The target is a cystatin domain-containing protein from the Fagaceae, the beech and oak family. The binding site runs along a helix and spreads onto the neighbouring strands and loops. The binder is an 85-residue minibinder that presents two helices and a tail loop to this surface.

Target sequence: MKALNCFYLLSLLTLSLYATAMGGTGVFLDKGGWQPIRDVKDPFIQTLGWISVTQHNKRTGPPLSFVEVFKADIRKDKGTYYRVDLTAKDRLVSKKYQAIILELEEGLDLMSFTPLGR

Starting binder: MDDLSLEELREILKEFLEYGFELQDIYDEVMEELEEDPDNEGLKEALKIIREMFNDLAEIFKVIAKEIRKKARGNGDGDDLFINN

The predicted pose of the binder on its target:
Amino acid sequence: MKALNCFYLLSLLTLSLYATAMGGTGVFLDKGGWQPIRDVKDPFIQTLGWISVTQHNKRTGPPLSFVEVFKADIRKDKGTYYRVDLTAKDRLVSKKYQAIILELEEGLDLMSFTPLGR
Amino acid sequence: MDDLSLEELREILKEFLEYGFELQDIYDEVMEELEEDPDNEGLKEALKIIREMFNDLAEIFKVIAKEIRKKARGNGDGDDLFINN
């Protein structure tokens, strides 16, 4: 196993230990709060995907072209969070991503954008 | 926008989304042409312009989405707008 893979695995372990330590005290780590959105074809939900890809493209490397949201969840906490699973093209090759968006009074803010491992 | 109903705002959003997908089709066609002619600066500039149009569209979406949520909260529907049994 190469040294890079070891650092990756150590990073995941460190993140897991940190999450465990925080989870002992934090309500924010309660994962039971996500509800599925049944109508993912709703224009509002699809635009969350578009906004997510566009903000991602401004922050990072090769630009992606949004295709569709195919699964979405909503969570109410100290605000409204959306979790969307989306397809986007990376140089004409379709790939899947998950975005988390926070709804604020001022607008929508992309919290994370990560590959879904395909 | 203040005098538009929730359903009218959703329809406007849908129309802008359809326009956005048409722009993405054009983007993909330019990308395919650029792959066949990688040194074509005109095609590179076209891609840049279309990406800026995607950004403009995203700002329009944010404005309409904000208005939809504002009206949903005023009606007492809140987060249930998209969730059904």

All structures here are computed, and so is every verdict on whether a swap helps, harms or preserves binding; nothing is measured. Each variant is built on, and compared with, the best design so far, called the parent. Swaps always refer to binder residues.

## Ala58Pro

Ala58, in the binder's second helix, rests against target Thr54. Ala58Pro is predicted to leave binding about unchanged. Proline touches the same threonine, while binder Met31, Arg51 and Asn55 lose their contacts. Proline usually strains a helix, but no clear cost appears here, and the parent stays.

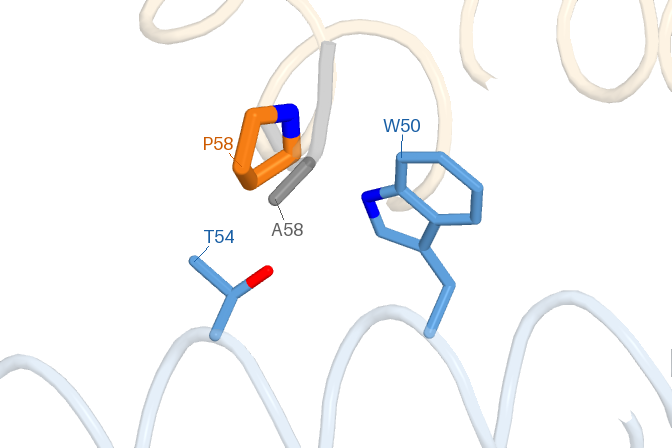
Ala58Pro near target Trp50 and Thr54, with the old side chain gray, the new one orange and target residues blue. In every panel, a dashed line is a polar contact in that particular model; the description keeps to bonds found in a majority of the models.

## Ala65Ile

Further along the second helix, Ala65 touches target Phe44. Should the binder carry Ala65Ile, its predicted affinity holds roughly steady. Isoleucine also reaches target Thr47, but binder Met31 and Arg51 lose contact. The added nonpolar surface may be too modest to matter, and the swap is not kept.

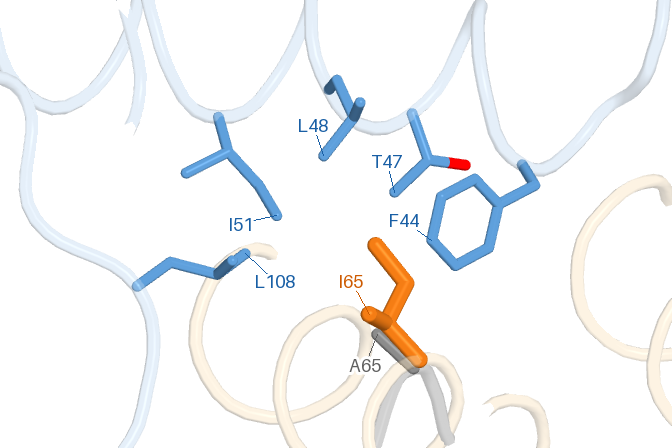
Ala65Ile beside target Phe44, Thr47, Leu48, Ile51 and Leu108, with the old binder laid onto the new pose.

## Leu13Trp

Leu13, in the first helix, nestles among target Pro43, Phe44 and Thr47. Leu13Trp is expected to weaken binding greatly. The complex can no longer be modelled with confidence, so no new contacts can be read from it. The indole ring is probably too bulky for this space, and leucine stays.

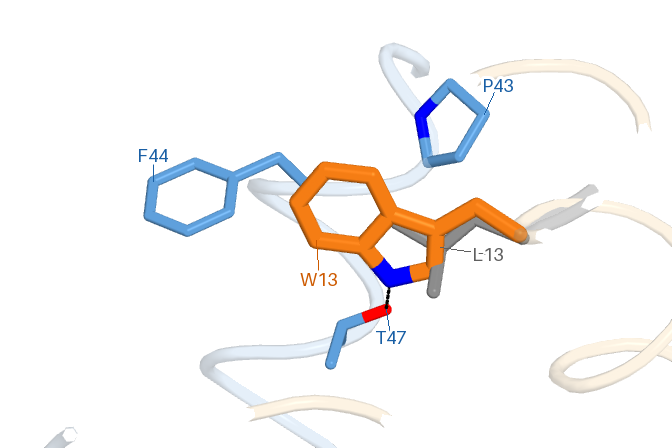
Leu13Trp with target Pro43, Phe44 and Thr47.

## Lys14Pro/Phe21Val

Both positions are in the first helix, where Lys14 touches target Pro43 and Phe21 lies against target Phe66 and Val67. This variant likely binds more loosely than the parent, according to the prediction. Pro14 still meets Pro43, but Val21 leaves the strand residues and only grazes target Trp50. Binder Met31 also loses target Arg91. Valine may be too short, or proline may disturb the helix; the effects cannot be separated, and both swaps are dropped.

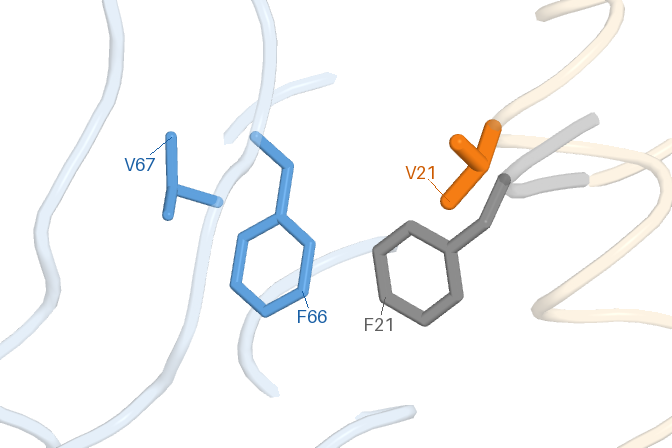
Phe21Val with target Phe66 and Val67.

## Phe61Tyr

Phe61, in the second helix, sits against target Thr47, Trp50 and Ile51. Phe61Tyr weakens predicted binding and is discarded. Tyrosine keeps the same neighbours, so the local contacts do not explain the drop, though its hydroxyl may be costly to bury in a mostly nonpolar patch. Elsewhere, binder Met31 loses target Arg91, and binder Arg69 comes near the like-charged target Lys76.

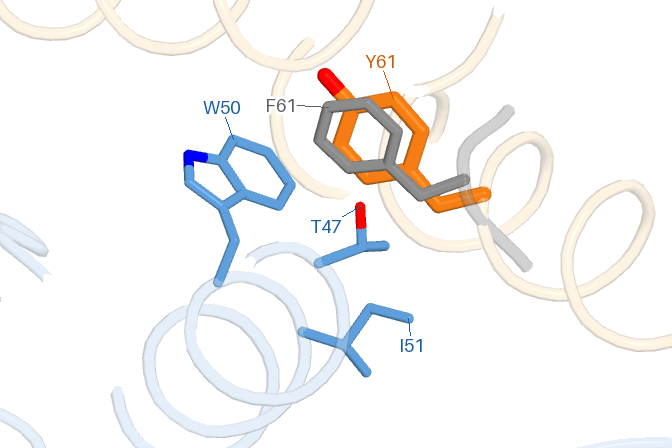
Phe61Tyr among target Thr47, Trp50 and Ile51.

## Asp28Gln/Ala65Met

Asp28, in the first helix, forms a salt bridge with target Lys89 and touches target Leu92, while Ala65 meets only target Phe44. With Asp28Gln/Ala65Met, the binder's computed affinity rises, and this variant becomes the parent.

Gln28 trades the old contacts for a hydrogen bond to target Ser65. Met65 extends across target Phe44, Thr47, Leu48 and Leu108, and binder Asn55 gains a hydrogen bond to target Lys58, although a few contacts lapse elsewhere. Long, flexible methionine plausibly fills space that branched isoleucine cannot reach, but neither swap is tested alone.

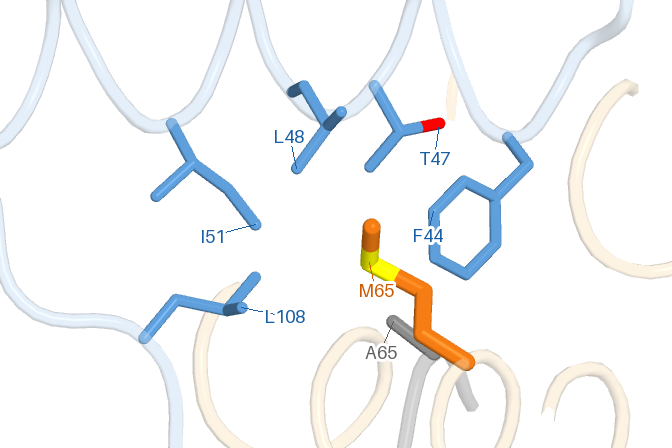
Ala65Met with target Phe44, Thr47, Leu48, Ile51 and Leu108.

## Ala58Glu

In the new parent, Ala58 has no lasting contact with the target. Ala58Glu is expected to improve binding, and it is carried forward. Glutamate lies against target Thr54 and forms a salt bridge with target Lys58. Nearby contacts shift too: binder Phe16 picks up target Thr47 and Trp50, and binder Phe61 trades Trp50 for Phe44. The gain may come from a longer side chain reaching the target helix, with the charge pairing as one possible contribution.

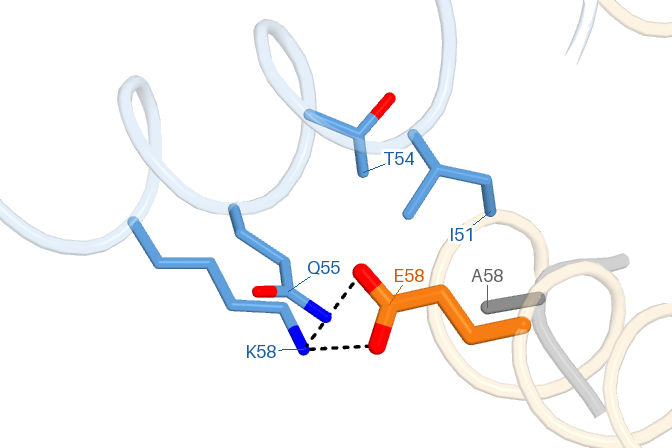
Ala58Glu with target Ile51, Thr54, Gln55 and Lys58.

## Phe21Lys/Met31Tyr/Phe61Met/Asp80Glu

In the parent, Phe21 touches target Phe66, Met31 touches target Pro63, and Phe61 contacts target Phe44, Thr47, Leu48, Ile51 and Leu108. Asp80, in the tail, has no steady partner. The prediction makes this variant a tighter binder, and it becomes the parent.

Lys21 stays against Phe66 and adds a hydrogen bond to the backbone of target Val67, a use for both its long hydrocarbon stem and its amine. Tyr31 covers target Pro62 and Pro63, the kind of surface aromatic rings often favor. Met61 settles on target Thr47 and Trp50, while Glu80 remains free. Binder Gln24 now meets Trp50 and hydrogen-bonds to target Thr54, and binder Phe16 loses its contacts. No single swap can be given the credit.

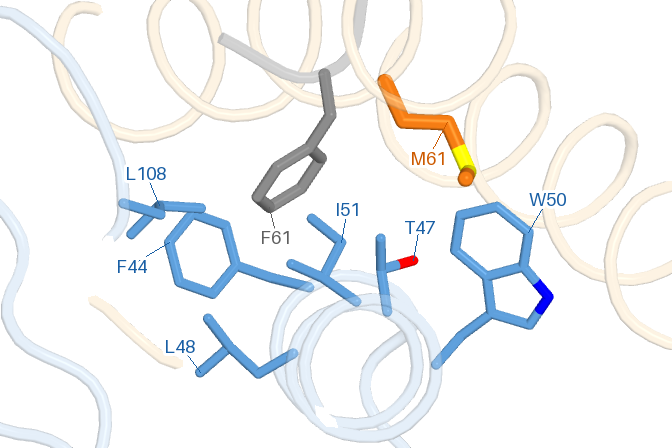
Phe61Met with target Phe44, Thr47, Leu48, Trp50, Ile51 and Leu108.

## Arg10Lys/Lys62Gln

Arg10, in the first helix, forms a salt bridge with target Asp42, and Lys62, in the second, leans on target Leu108. Arg10Lys/Lys62Gln leaves modelled binding much as it is. Lys10 preserves the salt bridge, suggesting that either positive side chain serves. Gln62 keeps Leu108, hydrogen-bonds to its backbone and also touches target Ile51. Neither swap is adopted.

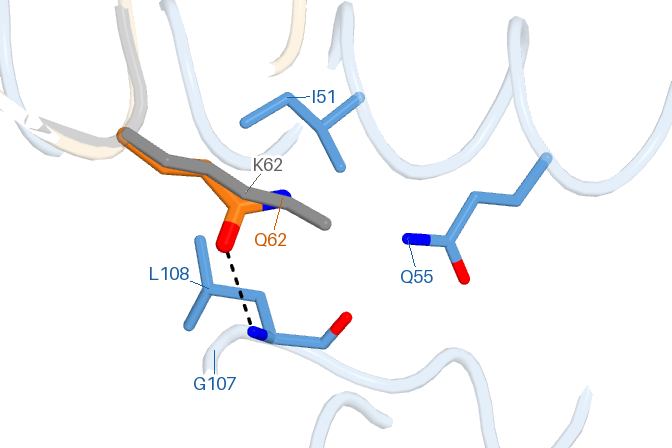
Lys62Gln near target Ile51, Gln55, Gly107 and Leu108, with the old binder laid onto the new pose.

## Leu13Ile

Leu13 again contacts target Pro43, Phe44 and Thr47. Should the binder carry Leu13Ile, its affinity is predicted to stay about level. Isoleucine keeps Pro43 and Thr47 but loses Phe44, and binder Phe82 gains a backbone hydrogen bond with target Arg38. Set beside the tryptophan result, this suggests that size matters more here than exact shape. Leucine is retained.

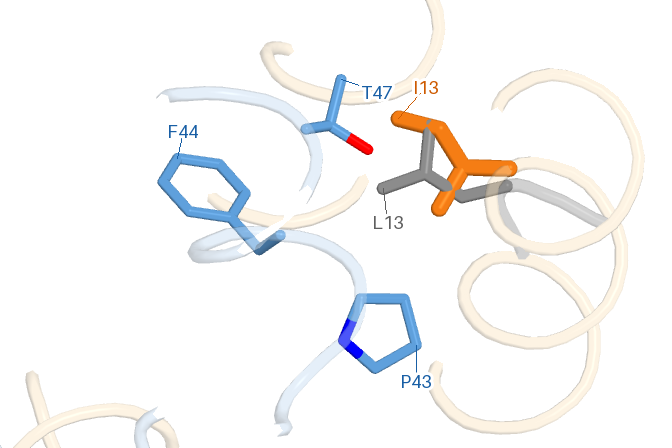
Leu13Ile with target Pro43, Phe44 and Thr47.

## Leu81Pro

Leu81 lies in the tail, with no consistent target contact. Leu81Pro is expected to leave binding as is. Proline finds no partner either, but neighbouring Glu80 now touches target Ile74 and forms a salt bridge with target Lys76, while binder Met65 loses target Ile51. The stiffer residue may reposition the tail without net benefit, and the parent stands.

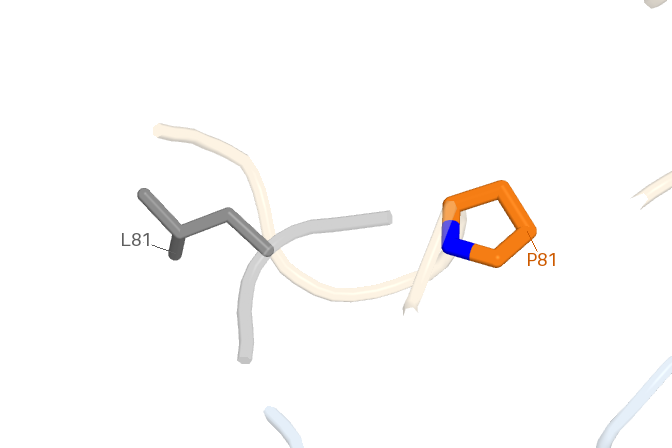
Leu81Pro, with the old binder laid onto the new pose and no target residue close enough to draw.

## Lys62Gln

This time Lys62, which rests on target Leu108, changes alone. The variant is predicted to be on par with the parent. Gln62 again adds target Ile51 and a hydrogen bond to the Leu108 backbone. That bond may merely replace one made with water, a reminder that extra contacts need not bring a gain. Lysine stays.

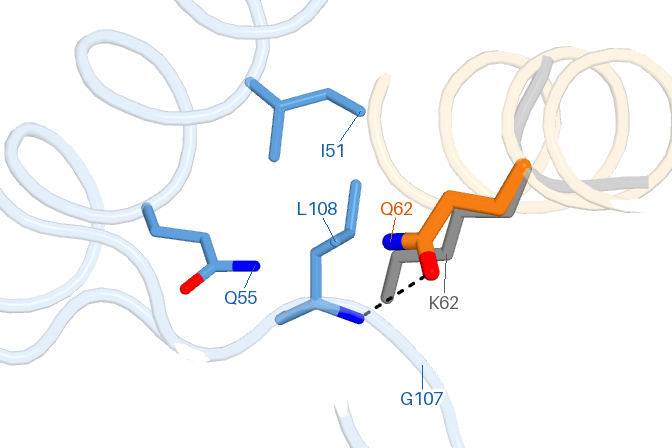
Lys62Gln with target Ile51, Gln55, Gly107 and Leu108.

## Arg51Gln/Arg69Lys

Both residues belong to the second helix. Arg51 has no steady contact, whereas Arg69 touches target Phe44, forms a salt bridge with target Glu103 and sits near target Lys76. Arg51Gln/Arg69Lys leaves predicted binding essentially unchanged. Gln51 stays free, and Lys69 keeps Phe44 and the salt bridge while avoiding the like charge. Binder Met65 loses target Ile51 and binder Ile68 loses Phe44, perhaps offsetting that relief. The pair is not kept.

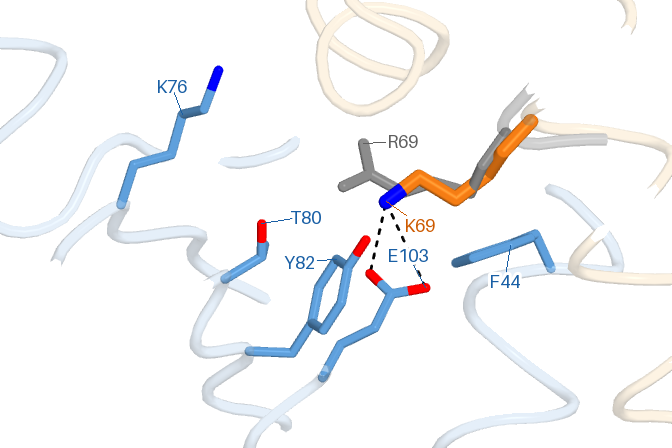
Arg69Lys with target Phe44, Lys76, Thr80, Tyr82 and Glu103.

## Gln24Glu/Glu35Asp

In the first helix, Gln24 touches target Trp50 and Ser65 and hydrogen-bonds to target Thr54 and the Phe66 backbone. Glu35 forms a salt bridge with target Arg91. With Gln24Glu/Glu35Asp, computed affinity falls, so the parent remains.

Glu24 keeps the Phe66 backbone bond and gains one to Trp50, but loses Thr54. The shorter Asp35 no longer reaches Arg91, and binder Asp25 loses a backbone hydrogen bond to Ser65. Either the missing salt bridge or the replacement of an amide by a partly buried charge could be responsible.

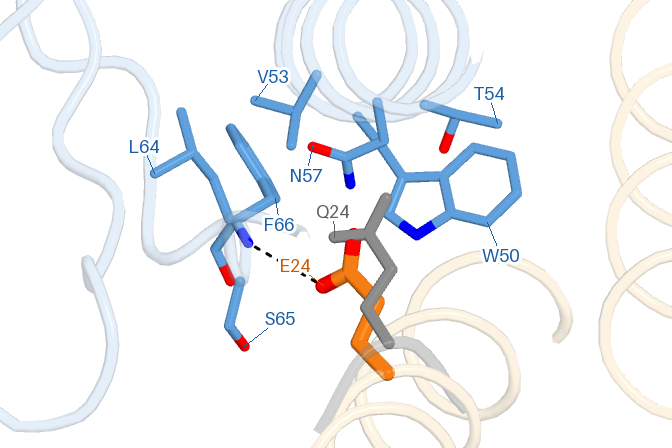
Gln24Glu with target Trp50, Thr54, Ser65 and Phe66.

## Arg10Lys/Leu17Val

Arg10 pairs with target Asp42, and Leu17, further along the first helix, lies against target Gln46, Thr47 and Trp50. Arg10Lys/Leu17Val is expected to bind about as well as the parent. Lys10 holds the salt bridge and touches target Pro43, while the smaller Val17 keeps only Thr47. New contacts from binder Gln28 to target Pro63 and Ser65, and from binder Met61 to target Ile51, may compensate. The parent is unchanged.

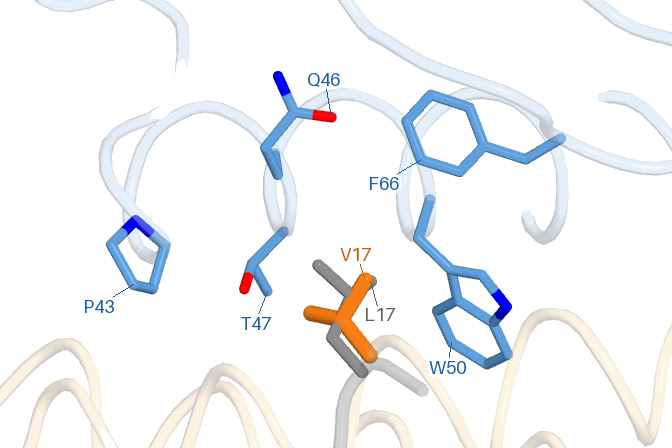
Leu17Val with target Pro43, Gln46, Thr47, Trp50 and Phe66.

## Arg10Lys/Lys71Gln

Here the swap at Arg10, the partner of target Asp42, joins one at Lys71, a second-helix residue with no stable target contact. Predicted binding is level with the parent's. Lys10 again preserves the charge pair, Gln71 stays off the target, and binder Ile68 loses target Phe44. The interface chemistry changes little, which probably accounts for the tie. Neither swap carries forward.

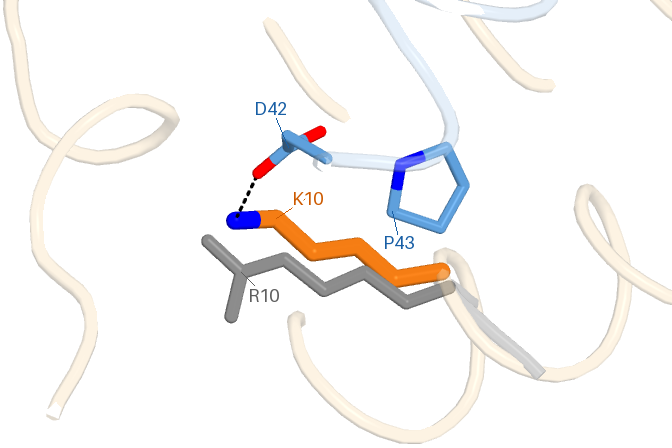
Arg10Lys with target Asp42 and Pro43.

## Glu58Ile/Leu81Met

Glu58 now touches target Ile51, hydrogen-bonds to target Gln55 and forms a salt bridge with target Lys58, while Leu81 has no steady partner. Glu58Ile/Leu81Met leaves computed binding about the same and is not adopted. Ile58 exchanges the polar links for contact with target Trp50 and Thr54, and Met81 stays free. Binder Asp25 and Met65 also lose contacts. The salt bridge thus appears replaceable, perhaps because nonpolar contact with the same helix serves equally well.

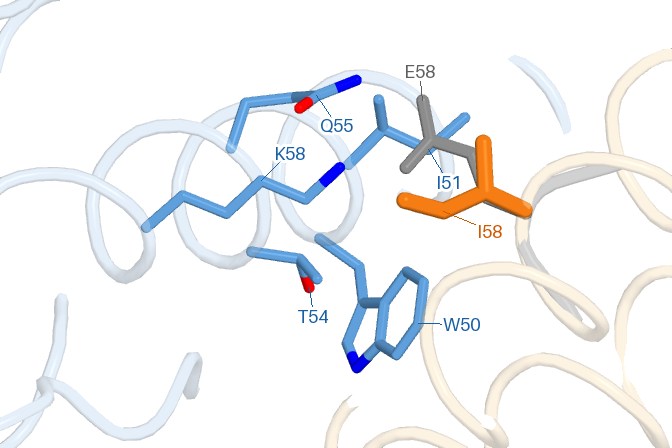
Glu58Ile with target Trp50, Ile51, Thr54, Gln55 and Lys58.

## The best design

The best design carries Phe21Lys/Asp28Gln/Met31Tyr/Ala58Glu/Phe61Met/Ala65Met/Asp80Glu. It is predicted to bind far better than the starting binder, and its interface is modelled with confidence.

Final binder: MDDLSLEELREILKEFLEYGKELQDIYQEVYEELEEDPDNEGLKEALKIIREMFNDLEEIMKVIMKEIRKKARGNGDGDELFINN

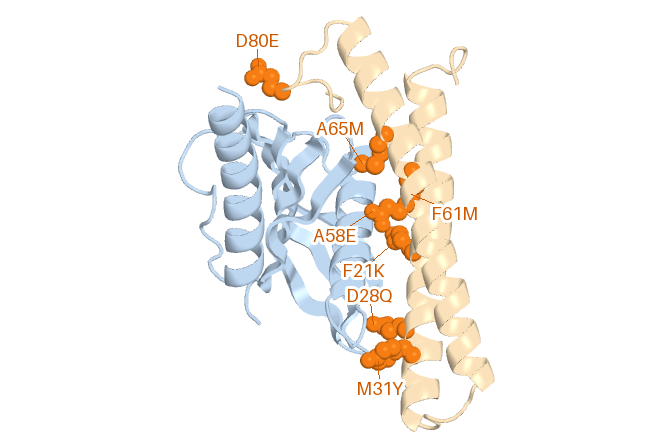
The whole final complex, with the target pale blue, the binder pale orange and side chains that differ from the start as orange spheres.

## What the target wants

The predictions favor nonpolar side chains of suitable size along the target helix, around Phe44, Thr47, Leu48, Trp50 and Ile51. Binder Leu13, Leu17, Phe54, Leu57, Met61 and Met65 cover this face. Position 13 takes leucine or isoleucine, and the methionines at 61 and 65 each arrive in an improved variant, though alongside other swaps. At binder position 58, glutamate is the only swap shown to help on its own, and isoleucine appears to do about as well.

Beside the helix, the favored design uses Lys21 and Gln24 to hydrogen-bond to the backbone of target Val67 and Phe66, and lays Tyr31 over the target's prolines. Around the rim, it sets positive residues at 10 and 69, arginine or lysine, against target Asp42 and Glu103, and glutamates at 32 and 35 against target Arg91. Swaps at binder positions 51, 62, 71 and 81 make little predicted difference.

The predictions argue most strongly against tryptophan at binder position 13, and also against tyrosine at 61. They disfavor Lys14Pro/Phe21Val and Gln24Glu/Glu35Asp as pairs, without showing which swap in each carries the cost.